Editing an antibody Fv against a bacterial cysteine-rich CPCC protein

The target was a bacterial cysteine-rich CPCC protein, possibly a single domain of it. Its site spanned strands, helices and loops, mixing aromatic and aliphatic side chains with many acidic ones. All structures and binding effects described here were computed, not measured.

Target sequence: MFYPCPCCGYLTRIEEEHGTYGICPVCYWEDDELQYREPDLPGGANDESLNEARVHFKKCGACAPMFVNDVRKPLPDEIPINNKK

Starting heavy and light chains: VH: DVQLQESGPSLVKPSQTLSLTCSVTGDSIRNSGWSWIRKFPGNRLEYMGYVRLFGHTKYNPSLKSRISITRDTSKNQYYLDLNSVTTEDTATYYCANRSLKYWGQGTLVTVSA VL: DIVLTQSPATLSVTPGNSVSLSCRASQSISLYVHWYQQKSHESPRLLIKYTSESLSGIPSRFSGSGSGTDFTLSINSVETEDFGMYFCQQVRSSIMTFGGGTKLEIK

Predicted starting complex, target first:
Amino acid sequence: MFYPCPCCGYLTRIEEEHGTYGICPVCYWEDDELQYREPDLPGGANDESLNEARVHFKKCGACAPMFVNDVRKPLPDEIPINNKK
Amino acid sequence: DVQLQESGPSLVKPSQTLSLTCSVTGDSIRNSGWSWIRKFPGNRLEYMGYVRLFGHTKYNPSLKSRISITRDTSKNQYYLDLNSVTTEDTATYYCANRSLKYWGQGTLVTVSA
Amino acid sequence: DIVLTQSPATLSVTPGNSVSLSCRASQSISLYVHWYQQKSHESPRLLIKYTSESLSGIPSRFSGSGSGTDFTLSINSVETEDFGMYFCQQVRSSIMTFGGGTKLEIK
């Protein structure tokens, strides 16, 4: 019923379609369809591009360093089965 | 089914702060972005800015020194404060979600002495 | 700053005829234009997203085209409920901007 965030991969999205402008509570990525379709595009709803945000998430746990104290760890139901192994 | 409703004064004197409330029903404002837009006499639209999760904001640079958008998730409301208004700020003010799919009905605010 | 210039400012048309509304950007914005309709005493309604992508519930007589700096909203066989204001919007940046609008009115 939930869909993966394009930045962090956790199942935090209610709708399958991108462009809802929903915000992932695990990494703070805002669902901007332009940045999803053009992953190197900065300056949309998110200042960083999707690819930049993915690098930040792996390093610090948020789509940008400024959000590290605002985000949370994924809930058990948000972790995809293939990531649990 | 999201519904938005603006409320606040219809008349503000120059140099005062214009303050408006948007009440949202049908969804929580917690996890989404919420916008203010205004329409001037002559039909020009201006995107003013938005507030999102954790209270983070982005503002139109033309308004940056004068604008504040805040929220209260316990009341499911978000707010516009526009400081130091002039007659040039006379407009119909709309609240809307971040994607501009859902809009309030709009409220006319007149700035005059 | 990305400036959108809409033309004409006012377009008079007899119902049943077709029209085209122009939106020009001050710099390339690829396909990243939305179109809105605003009728009297109503809030704006999204008609077309990303230049040409149709939306559920919007009549098929509305279509969009263009790229780069030149964009067009076409209304095939205008109906009486179509009169009102039409705005283009750039969605290339997080602080969006609107064109000045085109008023579509009965001839």

Numbering runs sequentially along each chain, not by an antibody scheme. At the start, the heavy chain lay against target Y21, I23, Y28 and F67 and formed salt bridges with target E30 and D47. The light chain covered target E33, L34, R37 and L41. Each step was compared with the parent sequence, meaning the best design up to that point.

Step 1 combined heavy N31Y and R98L. N31 had shared a backbone hydrogen bond with target I23, while R98 packed on target Y21 and paired with E30. The variant was predicted to bind less tightly and had no reliable pose. Leucine cannot form a salt bridge, a plausible cost, though the edits were not separated.

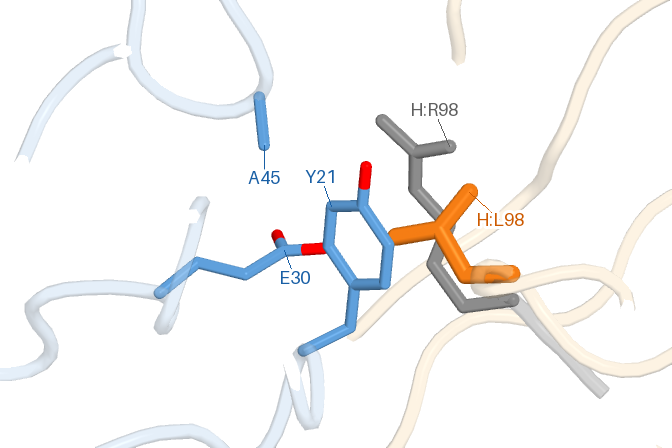
Heavy R98L near target Y21, E30 and A45, with the old side chain gray, the new one orange and the target blue. These views use one predicted model apiece and draw its polar contacts as dashes; the description keeps to bonds found in a majority of the models.

Step 2 made heavy S99E and light R92K. S99 had rested on target Y21, and R92 had grazed target L34, L41, P42 and G43. The modelled variant outperformed the parent sequence and replaced it. E99 stayed on Y21, K92 brushed target G43 to A45, and new hydrogen bonds joined heavy H56 to target Y28 and light Y32 to target D32. The gain may have come from these neighbors settling in.

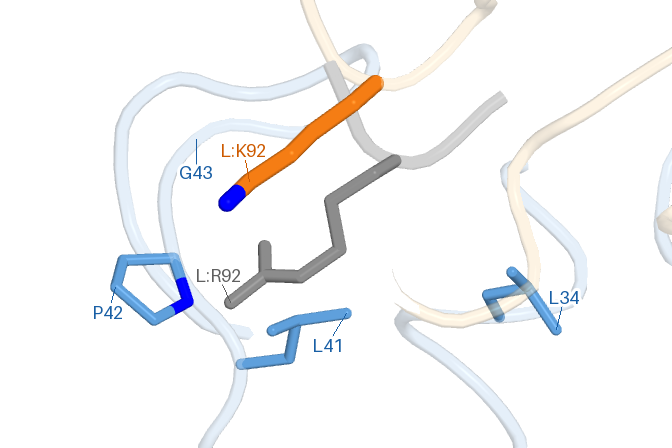
Light R92K near target L34, L41, P42 and G43.

Step 3 tested heavy F54L, whose original ring packed on target Y28 and D70. One would expect weaker binding from this variant. It could not be placed with confidence, suggesting that leucine was a poor substitute for a broad, flat ring here.

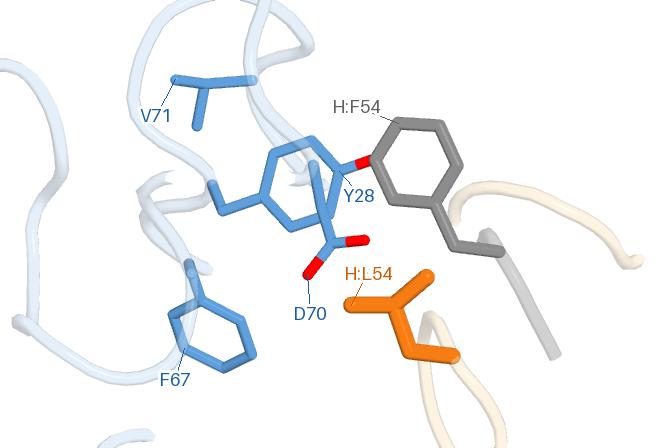
Heavy F54L near target Y28, F67, D70 and V71.

Step 4 paired heavy L53I with light Y50F. L53 had packed on target I23 and Y28, its backbone hydrogen-bonding to Y28. Light Y50 had hydrogen-bonded to target Y21 and lain against E33 and L34. The prediction marked this as a much worse binder, with no dependable pose. Either the missing hydroxyl or isoleucine's branching near the backbone could have been responsible.

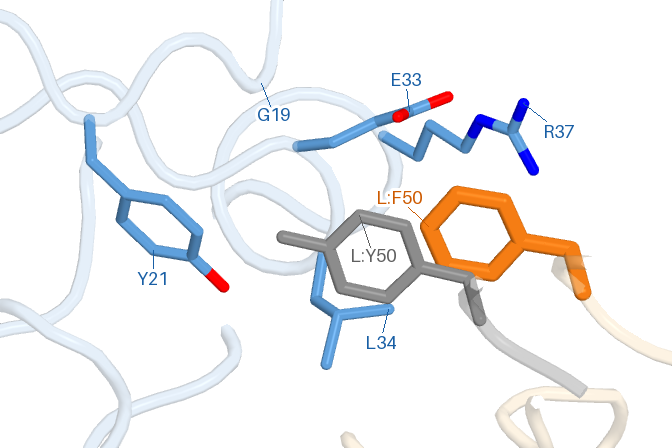
Light Y50F near target G19, Y21, E33, L34 and R37.

Step 5 introduced heavy S32A and light S94G. S32 had no lasting target contact, and S94 by then only skimmed target G44. On this prediction the edits would strengthen binding, and both were kept. A32 remained out of contact, but G94 made a backbone hydrogen bond with target G43. Heavy Y50 engaged target E30 and heavy K58 bonded to the target G44 backbone, while the hydrogen bonds gained in step 2 disappeared. Glycine may have let the two loops lie closer.

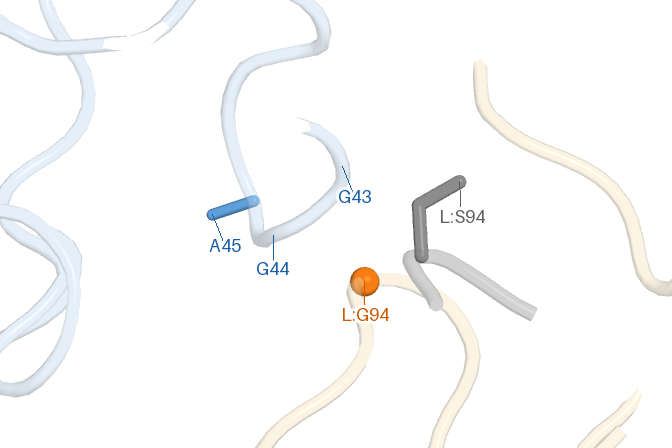
Light S94G near target G43, G44 and A45.

Step 6 applied the reversions heavy E99S and light K92R. E99 had packed on target Y21, and K92 now sat on target L34. The variant was computed to bind less tightly. S99 still met Y21, but R92 only skirted target L41 to G44. The new contacts of heavy Y50 and K58 were lost, apparently outweighing gains elsewhere.

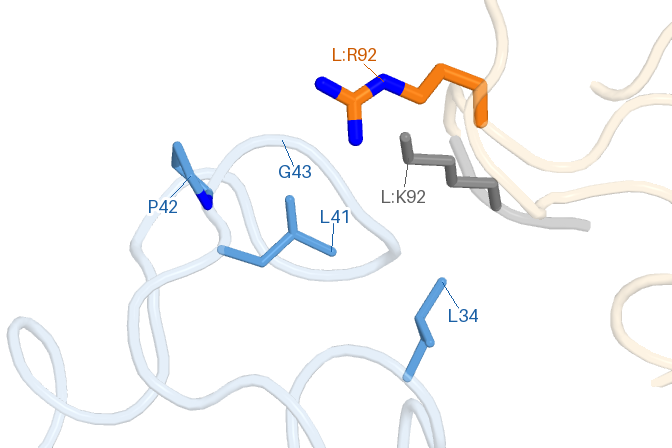
Light K92R near target L34, L41, P42 and G43.

Step 7 joined heavy Y50R to light K92R. Heavy Y50 had packed on and hydrogen-bonded to target E30, and K92 lay on target L34. The variant fell far below the parent sequence in the model and gave no credible pose. Arginine might seem suited to a glutamate, but heavy R52 and R98 already served E30, so another could have crowded them. K92R may also have contributed.

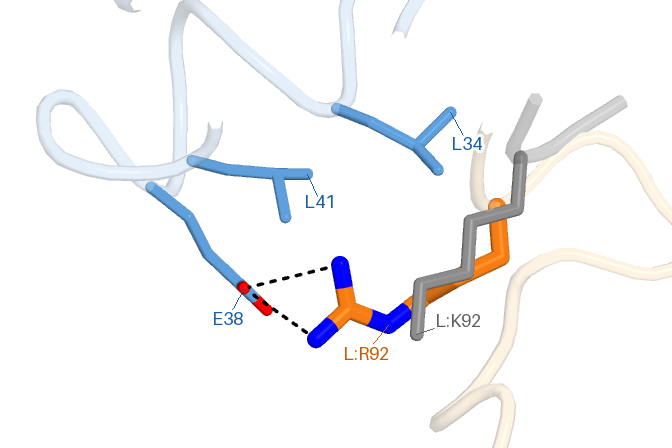
Light K92R near target L34, E38 and L41.

Step 8 made heavy H56Y and E99H. H56 had nestled among target Y28, F67 and D70, hydrogen-bonding to D70, while E99 touched target Y21. Much weaker binding was expected, and the pose was unresolved. Tyrosine may have been too long for the histidine's niche, though E99H could have shared the cost.

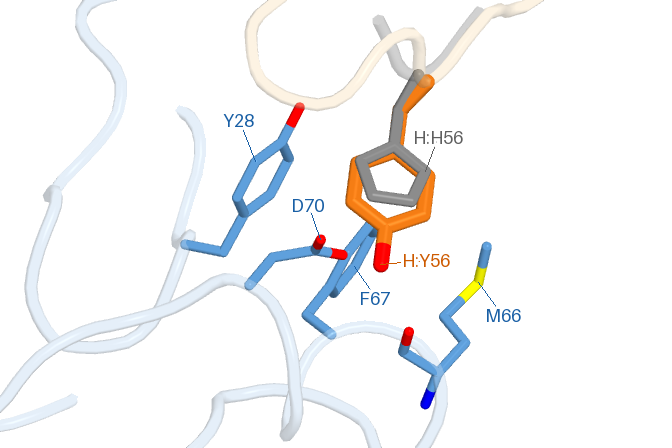
Heavy H56Y, laid onto the earlier design's pose, near target Y28, M66, F67 and D70.

Step 9 tested light V91S, where valine had only brushed target Y21. This was predicted to be a better binder and became the parent sequence. Serine made faint contact with target Y21 and G44, and the pose shifted. Heavy N31 regained its bond to target I23, and heavy L53 and F54 reached target P25 and V71, while heavy Y50 left target E30 and K58 left G44. The smaller residue probably helped by letting the Fv reseat.

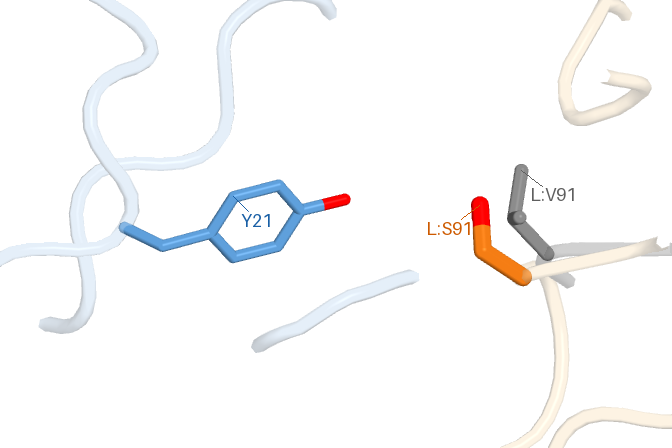
Light V91S near target Y21, with the old binder laid onto the new pose.

Step 10 combined heavy R98W and light Y32L. R98 had contacted target Y21 and E30. Y32 had hydrogen-bonded to target D32 and the G43 backbone, and packed on residues including L34 and L41. By the prediction, binding would be much weaker, and no trustworthy pose emerged. As in step 1, the R98 salt bridge was forfeited, and leucine could not supply tyrosine's hydrogen bonds either.

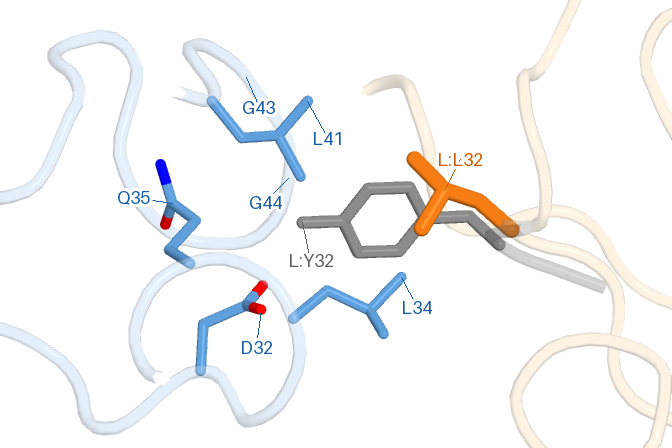
Light Y32L, laid onto the earlier design's pose, near target D32, L34, L41, G43 and G44.

Step 11 paired heavy H56I with light E53G. H56, still in its niche, now hydrogen-bonded to target Y28. E53 had formed a salt bridge with target R37 while lying near the like-charged E33. The variant was modelled as binding far less tightly, without a clear pose. Any relief from repulsion seemingly failed to offset the polar contacts given up.

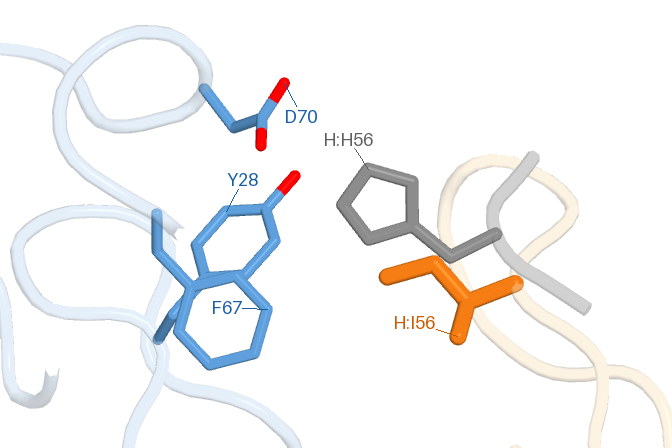
Heavy H56I near target Y28, F67 and D70.

Step 12 made heavy H56F alone, at the same contact with target Y28, F67 and D70. Its computed binding fell far short of the parent sequence, again with no settled pose. An aromatic ring was evidently not enough. Together with the tyrosine and isoleucine variants, this suggested a need for histidine's compact, hydrogen-bonding ring.

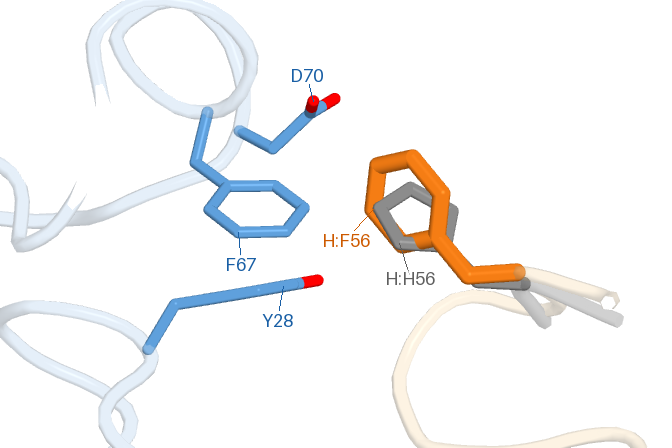
Heavy H56F near target Y28, F67 and D70.

Step 13 tested heavy R30T, at a position with no persistent target contact. One would expect this variant to bind more weakly. Threonine made no steady contact either, so the contacts did not explain the result.

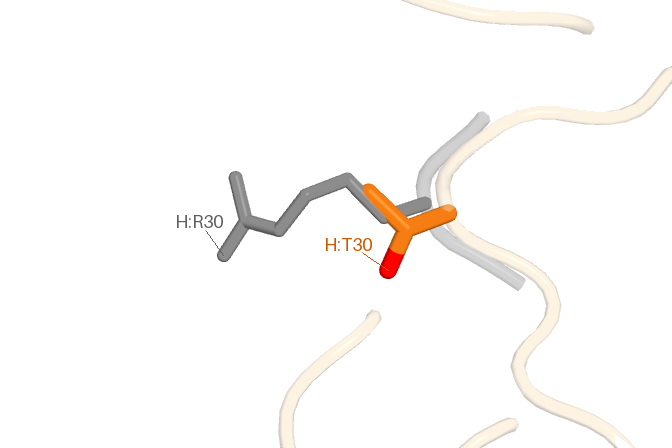
Heavy R30T, with no target residue close enough to be drawn.

Step 14 introduced light Y32D and M96A. Y32 had bonded to target D32 and G43 and covered L34 and L41, whereas M96 had no stable contact. The prediction indicated a better binder, and both edits were carried forward. Light D32 packed on target L34 and formed a salt bridge with R37, despite lying near target D32 and E33. A96 stayed out of contact. The pose moved, restoring the heavy Y50 and K58 contacts but losing others, including heavy N31 with target I23. The salt bridge, unavailable to leucine in step 10, may have paid for the lost ring.

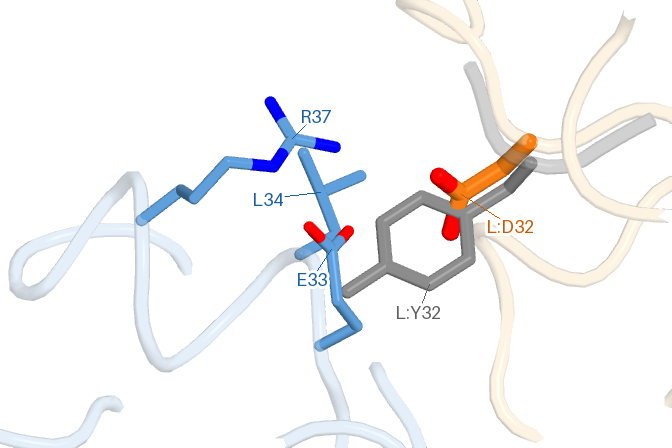
Light Y32D near target E33, L34 and R37, with the old binder laid onto the new pose.

Step 15 made heavy R52K and light K92Y. R52 had packed on target I23 and Y28 and paired with E30, and K92 lay on target L34 and L41. These edits were predicted to weaken binding greatly. Both new residues kept those contacts, although light S30 lost a hydrogen bond to target R37. The contacts did little to explain so large a drop.

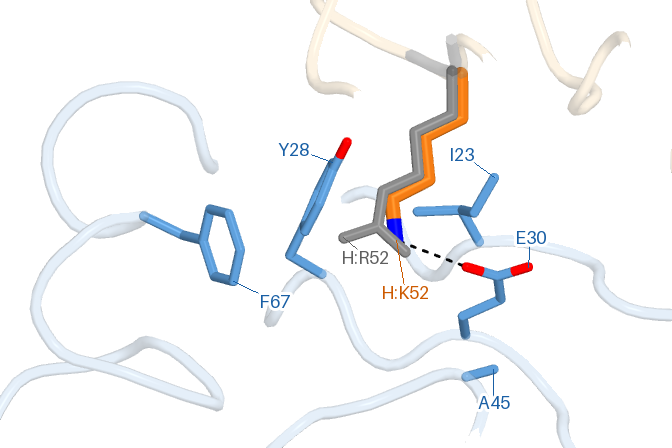
Heavy R52K near target I23, Y28, E30, A45 and F67.

Step 16 combined heavy L53P and light A96F. L53 had packed on target I23 and Y28, while A96 had no steady partner. The variant was computed to bind more tightly and became the parent sequence. P53 kept the I23 contact and the backbone bond to Y28, though it and heavy F54 stopped packing on Y28. Light F96 and heavy E99 both met target Y21, and light Y50 bonded to the target G19 backbone. Phenylalanine may have filled a gap, and proline may have stiffened its loop.

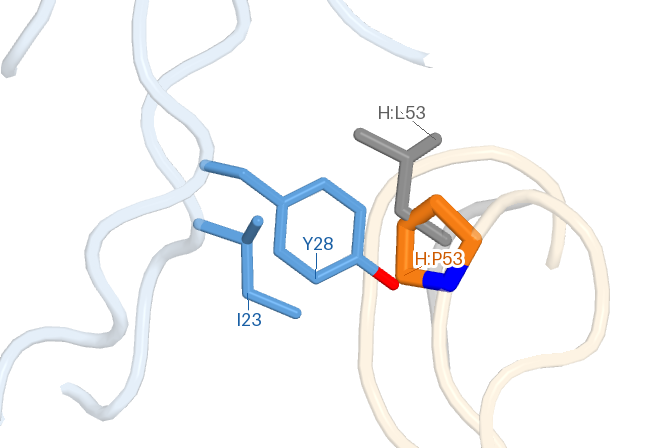
Heavy L53P near target I23 and Y28.

Step 17 tested light K92R alone, with K92 resting on target L34 and L41. The modelled variant underperformed the parent sequence. Arginine kept L41 and hydrogen-bonded to the backbone of target P42 and G43, but left L34. Lysine thus seemed the better fit, consistent with steps 2, 6 and 7, and new hydrogen bonds did not guarantee a predicted gain.

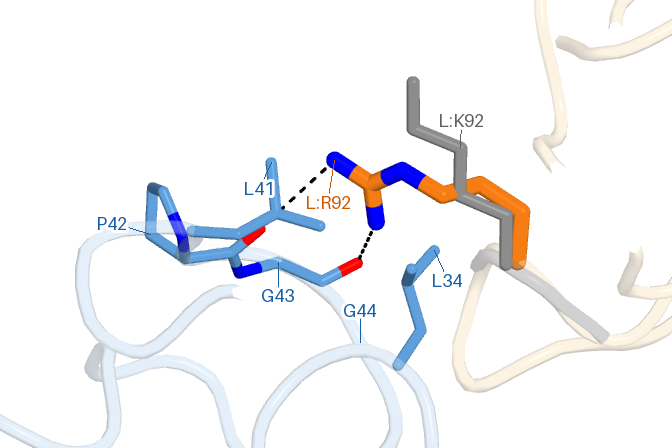
Light K92R near target L34, L41, P42, G43 and G44.

The best design overall came from step 16. It had a confidently modelled interface and was predicted to bind far better than the start. It carried heavy S32A, L53P and S99E, and light Y32D, V91S, R92K, S94G and M96F.

Final heavy and light chains: VH: DVQLQESGPSLVKPSQTLSLTCSVTGDSIRNAGWSWIRKFPGNRLEYMGYVRPFGHTKYNPSLKSRISITRDTSKNQYYLDLNSVTTEDTATYYCANRELKYWGQGTLVTVSA VL: DIVLTQSPATLSVTPGNSVSLSCRASQSISLDVHWYQQKSHESPRLLIKYTSESLSGIPSRFSGSGSGTDFTLSINSVETEDFGMYFCQQSKSGIFTFGGGTKLEIK

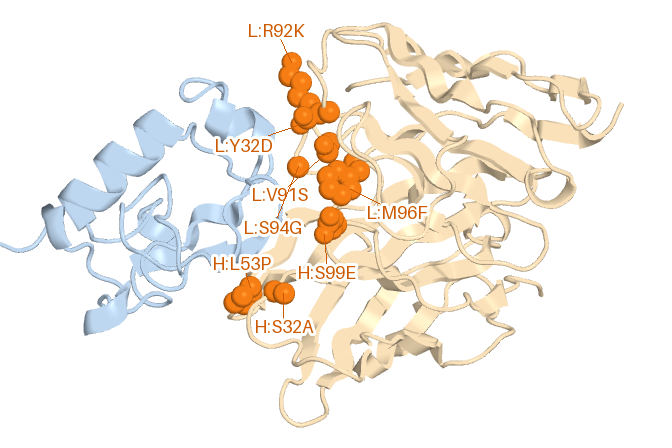
The whole final complex, with the target pale blue, the binder pale orange and side chains that differ from the start as orange spheres.

The predictions favored surrounding target E30 with heavy R52, R98 and the hydroxyl of heavy Y50, and pairing target D47 with heavy K58. Around target Y28, F67 and D70, they favored histidine at heavy 56 and phenylalanine at heavy 54. In the light chain, they favored lysine at 92 against target L34 and L41, and a small serine at 91. With less certainty, since these came from paired edits, they supported aspartate at light 32 facing target R37, glycine at light 94 beside the target's glycine loop, phenylalanine at light 96 and glutamate at heavy 99 on target Y21, and proline at heavy 53 on target I23.

The predictions argued against hydrophobic replacements for heavy H56 or R98, removing the heavy F54 ring or the heavy R30 arginine, and adding another arginine beside target E30, although the R98 and added-arginine variants carried second edits. Even swaps that looked conservative, such as arginine for lysine at light 92, were predicted to cost binding.